The target was an ABC transporter ATPase from Flavobacteriales: MIFQNLHPQSKIWLYISPISIDSVTKKNIFSLFKDFVDNWKSHGQTVNGQLKFIKDNLLVVGADYFPDGMCGRAVDEQVRFINQINEGFNLDLLNRTNIAFVQQDSIVVHNYNNLDALIKKGTVNKSTIYCNTFCTKNSDEIYLPFGESPFSTTFFSS

The starting design was a minibinder of 87 residues: ELFRAFADFDFDSDDIEKAEELIYELIRFFEDESGEEELSEEERRQLVSFMFRLYQRFKNNDDVSAEQRKALDKLYIAVLEYMKKRQ

Backbone model:
Amino acid sequence: MIFQNLHPQSKIWLYISPISIDSVTKKNIFSLFKDFVDNWKSHGQTVNGQLKFIKDNLLVVGADYFPDGMCGRAVDEQVRFINQINEGFNLDLLNRTNIAFVQQDSIVVHNYNNLDALIKKGTVNKSTIYCNTFCTKNSDEIYLPFGESPFSTTFFSS
Amino acid sequence: ELFRAFADFDFDSDDIEKAEELIYELIRFFEDESGEEELSEEERRQLVSFMFRLYQRFKNNDDVSAEQRKALDKLYIAVLEYMKKRQ
């Protein structure tokens, strides 16, 4: 489970910072998130929300399972919170071209437009651990081989 | 045309079936490179913005089937490829 204390079907949003997030910034983000989550509602019900960091580049938001689902307005509120911290701390969390991998025990972020060249060089291959931004549920795997990701047919089809 | 479809789409309705129709039309558009000459820069920017908003609103929706989630992921990747080829 990405969040050990949330239901397996809890909703997950994974965000990638190409800029390393230091411990002071993480602490400030936690403080802002606590204020945000106290007022985070879906269909008038309080969302049980959590935030964690994975190393210095991955920010994960989780929302505990609702039987009735989460409304689109509640999703938009969470994205607005991400944009607030993105601007407040000069991060790049909403850039869809940031693609994260685990290389040499650290998170390495590459621009999508450079992936063809990196694959040709052998810097990234099918076995390179990809940080899976397509995760939607707490039971999903964040780390998987890039060849098993939704990108596989684009880069590795034969 | 796609602009009329996205102008008519009600994000607040959470209409998954209408969203799915648009997802497949957008996939066809972004994968069919012959159609890109028909759009202005502004129209392209609006379609890309619409796609990311559609993805963000529906990727975690509980009423979305596994097949529909695959289509959303495919659409997302198709847009990234489209943007890369325009450089």
């Amino acid at each position: 489970m990405i969040f050990q204390n949330l239901h397996p079907q809890s909703k997950i949003w994974l965000y990638i910072s190409p800029i390393s997030i230091d411990s002071v910034t993480k602490k400030n983000i936690f403080s802002l998130f606590k204020d945000f989550v106290d007022n985070w509602k879906s269909h008038g019900q309080t969302v049980n929300g959590q935030l964690k960091f994975i190393k210095d580049n991955l920010l994960v938001v989780g929302a505990d399972y609702f039987p009735d689902g989460m409304c689109g307005r509640a999703v938009d509120e969470q994205v607005r919170f991400i944009n607030q911290i993105n601007e407040g701390f000069n991060l790049d969390l909403l850039n869809r071209t940031n693609i994260a991998f685990v290389q040499q025990d650290s998170i390495v972020v590459h621009n999508y437009n450079n992936l063809d060249a990196l694959i040709k060089k052998g810097t990234v291959n099918k076995s390179t651990i990809y940080c899976n931004t397509f995760c939607t549920k707490n039971s999903d795997e964040i780390y998987l081989p890039f060849g098993e990701s939704p990108f596989s047919t684009t880069f590795f089809s034969s | 045309e796609l602009f009329r479809a996205f102008a008519d789409f009600d994000f607040d309705s959470d209409d998954i079936e209408k969203a799915e129709e648009l997802i497949y039309e957008l996939i066809r558009f972004f994968e069919d490179e012959s159609g890109e000459e028909e759009l202005s820069e502004e129209e392209r920017r609006q379609l890309v913005s619409f796609m990311f908003r559609l993805y963000q609103r529906f990727k975690n929706n509980d009423d979305v089937s596994a097949e529909q989630r695959k289509a959303l992921d495919k659409l997302y990747i198709a847009v990234l490829e489209y943007m890369k080829k325009r450089q």

The site on the target combined strand residues K11, I12 and W13, loop residues including R96, F134, T136 and P150, and helical residues including Y112, N113, D116, F151 and T154. The binder met it mainly with helices 4 and 5 and the loop between them. All structures and outcomes here were computed, not measured. Each variant was made from the best design so far, called the template, and compared with it.

D73G/E81K/Q87T changed three binder residues. D73 had rested against the target's F134, E81 had hydrogen-bonded to its Y112, and Q87 had grazed its N113. The variant was predicted to engage the target far less tightly. G73 hardly reached F134, and K81 bonded to T154 instead of Y112. Those lost contacts probably outweighed a new bond from T87 to N113.

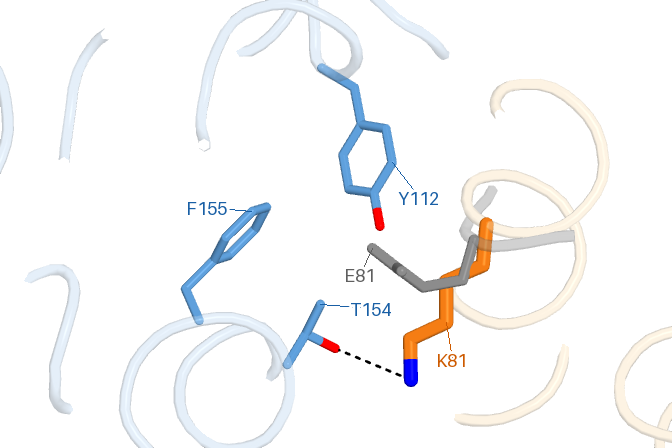
E81K near the target's Y112, T154 and F155, with the old side chain gray, the new one orange and target residues blue. In every panel, a dashed line is a polar contact in that particular model; the text counts only contacts that most of the models share.

F52V/N60A/I77N replaced the residues lying against the target's R96 (F52), its K11, W13 and T136 (N60), and its F134, P150 and F151 (I77). The computed consequence was a large loss. No reliable bound arrangement emerged, perhaps because three contact points were weakened at once.

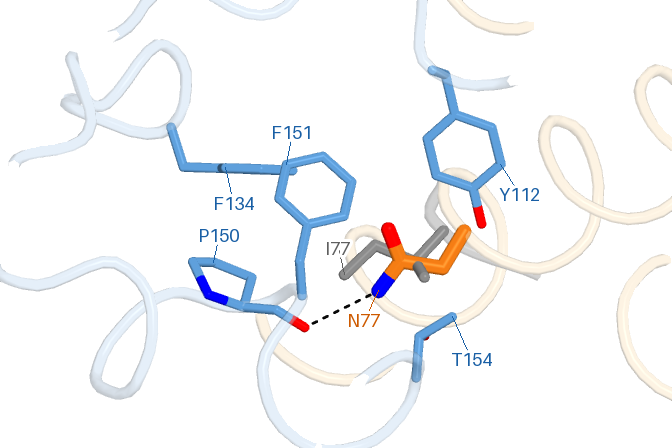
I77N beside the target's F134, P150 and F151.

S65T altered a loop residue with no lasting target contact. Predicted binding was essentially unaffected, and threonine stayed clear of the target too.

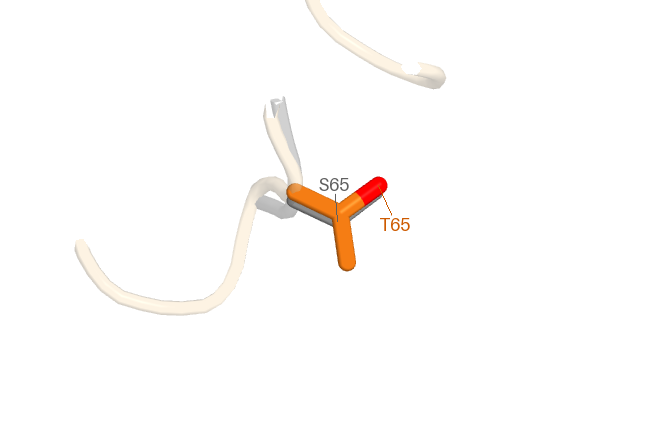
S65T, with no target residue close enough to draw.

In D14N/Y76I/K84H, D14 had brushed the target's G72, Y76 had lain against its R96 and F134, and K84 had formed a salt bridge with its D116. These edits sharply reduced modelled binding. I76 kept both neighbours, while H84 bonded to N113 but lost the bridge. Histidine, shorter and mostly uncharged, was likely a poor partner for aspartate.

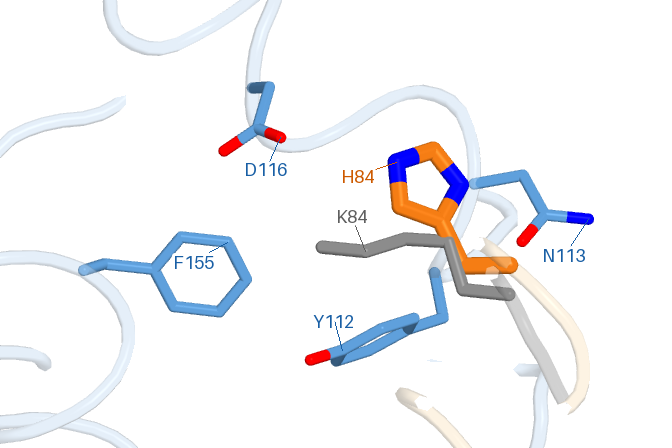
K84H beside the target's Y112, N113 and D116.

F52N/Y55F/D73E changed F52, which contacted the target's R96, and Y55 and D73, both near its F134. The variant was expected to bind less tightly. F55 lay against R96 and F134, and E73 also reached P150, but N52 only skimmed R96. Losing an aromatic ring beside that arginine may have been the cost.

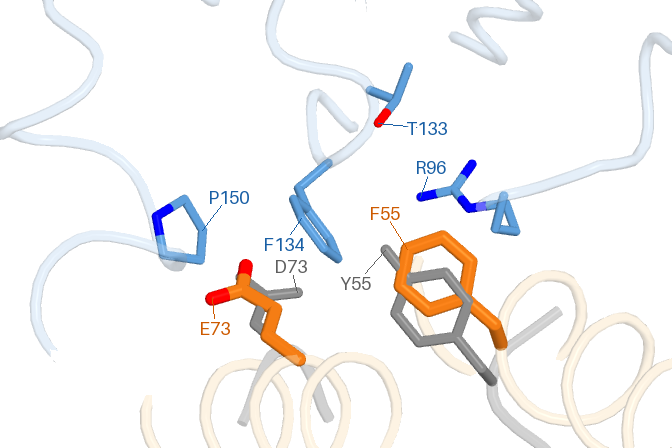
D73E and Y55F near the target's R96, F134 and P150.

Q56D/A71L/D73E replaced Q56, which touched the target's V79, the non-contacting A71, and D73 beside the target's F134. The predicted result was a gain, and this became the template. D56 formed a salt bridge with R96, the longer E73 spanned F134 and P150, and L71 made no contact. The new charge pair was a plausible cause, though it was never tested alone.

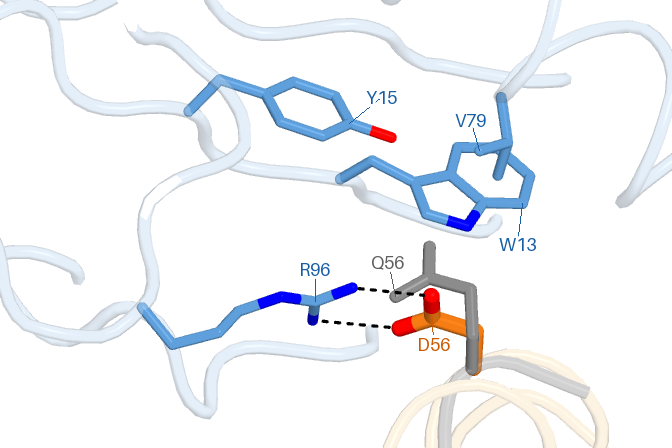
Q56D near the target's V79 and R96.

R53A shortened a helix 4 residue that had no regular partner on the target. The modelled interaction was about the same, and the template stayed. Binder residues R57 and N60 each lost a hydrogen bond to the target's backbone, apparently at little cost.

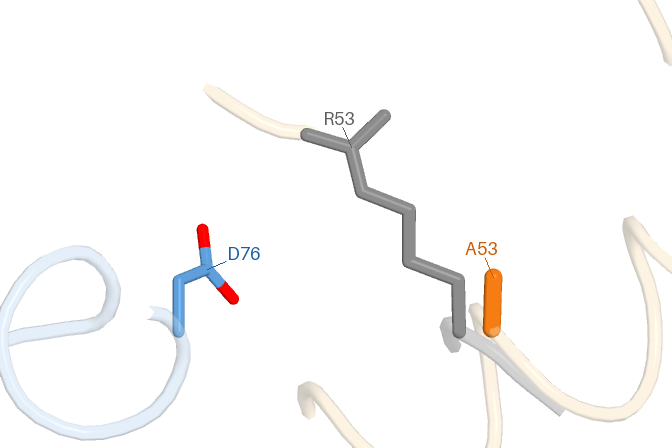
R53A near the target's D76.

In F52M/N60F/D62E, F52 had met the target's R96, N60 had hydrogen-bonded to its I12 and T136, and D62 had paired with its K11. These edits reduced predicted binding. M52 and E62 kept their partners. F60 covered K11, I12, W13 and T136 but gave up those two bonds, and the binder's R57 lost its salt bridge to the target's D76. No single cause stood out.

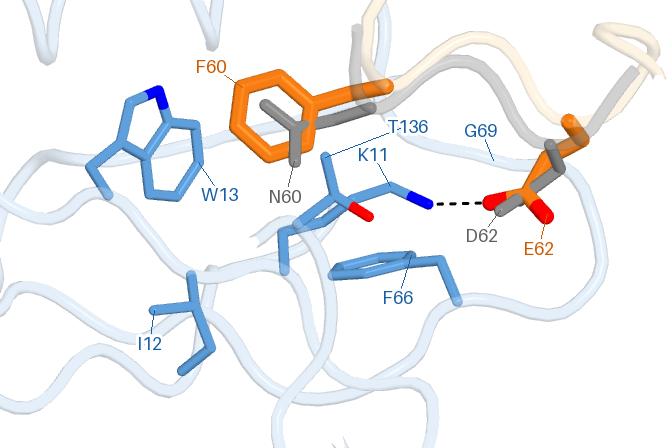
N60F and D62E near the target's K11, I12, W13 and T136.

S13T/K18E/N60Y changed two non-contacting residues along with N60, beside the target's K11, I12 and W13. The variant was predicted to bind about as tightly as the template, which was kept. Y60 covered the same patch as phenylalanine had but retained a hydrogen bond to the I12 backbone, suggesting room for a ring here. The binder's R57 again lost its bridge.

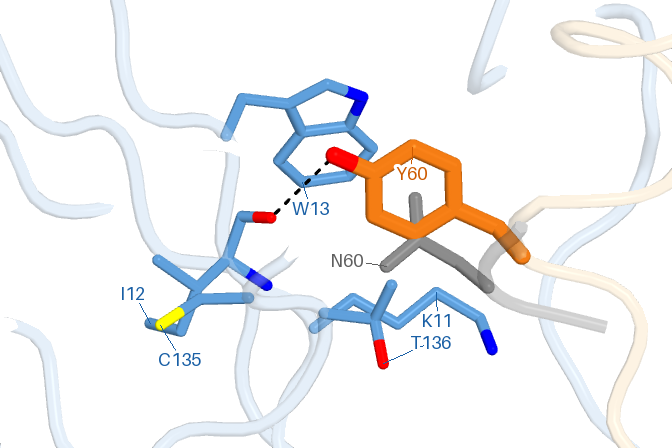
N60Y beside the target's K11, I12, W13 and T136.

For E73N/Y76L/Q87N, the old residues had touched the target's F134 and P150 (E73), R96 and F134 (Y76) and, lightly, N113 (Q87). The computed effect was a loss. N73 no longer reached P150. L76 kept its neighbours, but the binder's L80 lost contact with R96, as it had when Y76 became isoleucine. Smaller side chains may have filled this region less well.

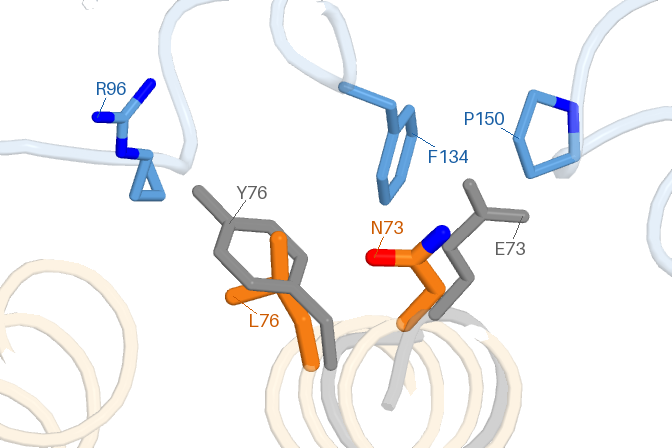
Y76L and E73N near the target's R96, F134 and P150.

E73Q/L80R/K84N replaced E73, beside the target's F134 and P150, L80, nestled among its R96, T97, Y112 and F151, and K84, paired with its D116. Predicted binding was strongly disfavoured. The complex could not be placed with confidence. Plausibly, arginine put a positive charge into a largely hydrophobic spot beside R96 just as the D116 bridge was removed.

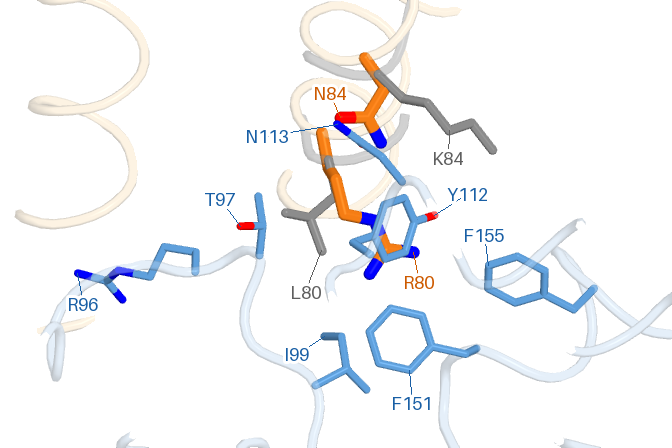
L80R and K84N laid onto the template's pose, near the target's R96, Y112, N113 and F151.

F30V changed a helix 2 residue away from the interface. It boosted modelled binding and became the template. V30 did not touch the target either, and the binder's R57 lost its bridge to the target's D76, so the contacts did not explain the gain.

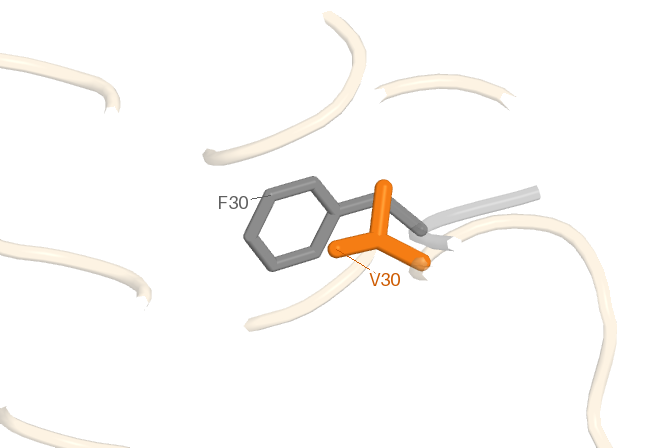
F30V, with no target residue within drawing range.

E1S/R57K/N60Y changed the non-contacting E1, R57 against the target's G72, and N60 along its K11, I12 and W13. This variant was predicted to bind more tightly and became the template. Y60 lay across K11, I12, W13 and T136, K57 left the interface, and the binder's K59 bonded to the T133 backbone. Broader coverage may have helped, but N60Y had earlier appeared in a neutral variant, so the credit was uncertain.

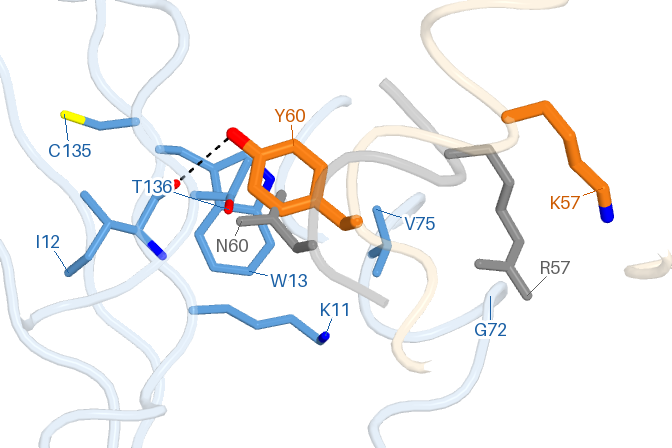
N60Y and R57K near the target's K11, W13, G72 and T136.

In R69M/E73Q/I77K, R69 had grazed the target's T136, E73 had met its F134 and P150, and I77 had sat against those two and F151. The predicted consequence was a loss. M69 and Q73 kept their contacts, while K77 bonded to T153 and the P150 backbone but left F134. This patch of rings probably preferred a hydrophobic partner.

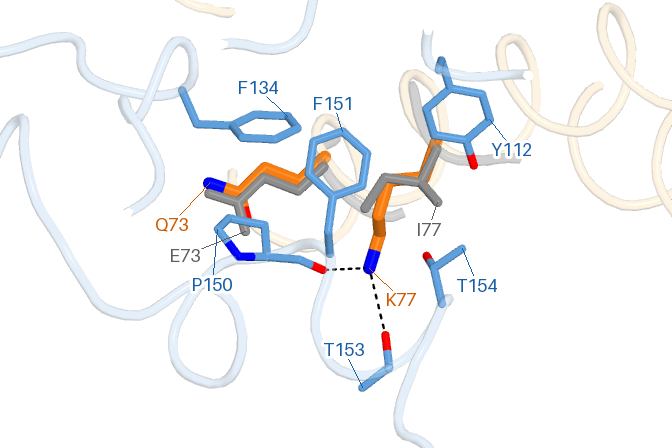
I77K and E73Q near the target's F134, P150, F151 and T153.

E37S edited a helix 3 residue outside the interface. The computed interaction hardly changed, serine made no contact either, and the template stayed.

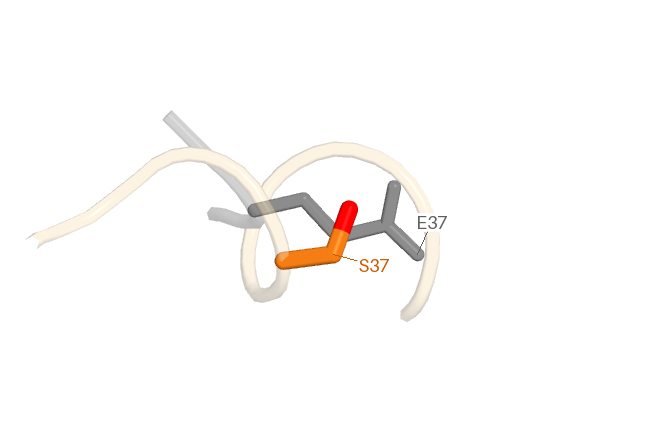
E37S, with no target residue near enough to show.

E73L/E81F/K84N replaced E73, beside the target's F134 and P150, E81, bonded to its Y112, and K84, bridged to its D116. These edits greatly reduced predicted binding. L73 lost P150, F81 scarcely met Y112, and N84 kept only Y112. Removing the hydrogen bond and salt bridge together likely loosened this end of helix 5.

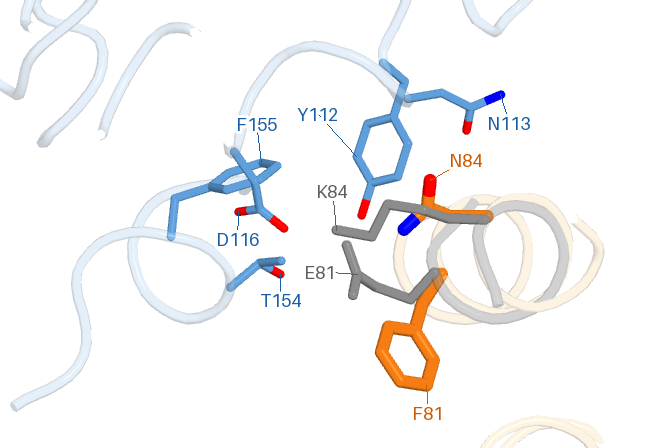
K84N and E81F near the target's Y112, N113, D116 and T154.

Y24K/N61D/V64L changed three residues with no persistent target contacts. The variant was expected to bind about as tightly as the template and was not carried forward. The new residues also stayed clear, and the binder's Q87 lost its hold on the target's N113 with little apparent effect.

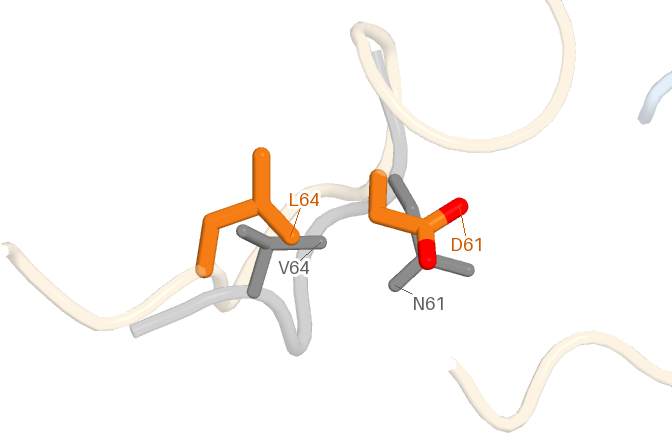
N61D and V64L, with no target residue close enough to draw.

For E73M/Y76F/K84T, the old partners on the target were F134 and P150 (E73), R96 and F134 (Y76), and Y112, N113 and D116 (K84). The modelled outcome was a loss. M73 and F76 kept their neighbours, but T84 could not bridge to D116. Every variant lacking this lysine fared worse, which suggested the bridge mattered, although other edits always came along.

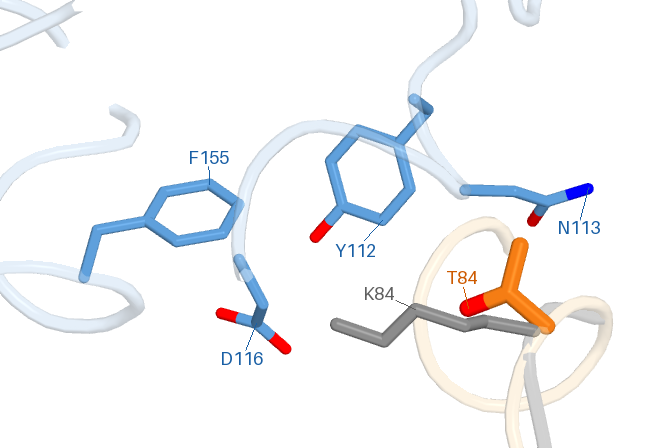
K84T beside the target's Y112, N113 and D116.

The best design carried E1S/F30V/Q56D/R57K/N60Y/A71L/D73E and was predicted to bind far better than the start, with a confidently modelled interface: SLFRAFADFDFDSDDIEKAEELIYELIRFVEDESGEEELSEEERRQLVSFMFRLYDKFKYNDDVSAEQRKLLEKLYIAVLEYMKKRQ

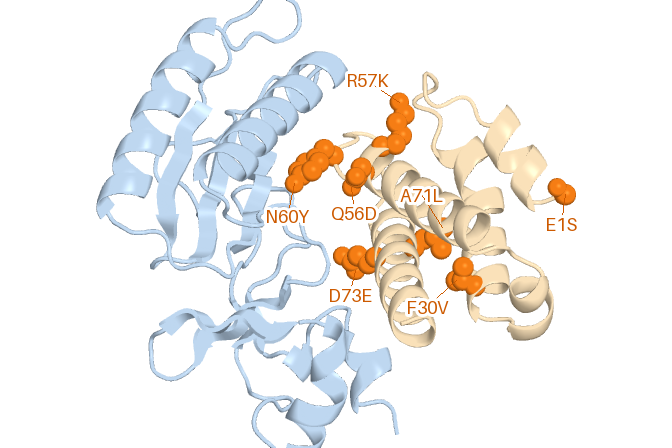
The final complex, with the target pale blue, the binder pale orange and side chains that differ from the start as orange spheres.

Most edits came in groups, so the lessons for single positions remained inferences. On helix 5, the predictions favoured hydrophobic I77 and L80 against the target's F134, P150, F151 and Y112, with Y76 beside its R96 and F134. They also favoured E73 reaching the target's P150, E81 hydrogen-bonding to its Y112, and K84 pairing with its D116.

On helix 4 and the following loop, the favoured design met the target's R96 with aromatic F52 and acidic D56, and its K11 with acidic D62. Tyrosine suited binder position 60, covering the target's W13 while bonding to its I12 backbone.

The predictions argued against polar or charged residues at binder positions 77 and 80, against giving up the rings at 52 and 76, and against losing the acid at 81 or the lysine at 84. Edits confined to positions outside the interface mostly made no computed difference, with F30V the unexplained exception.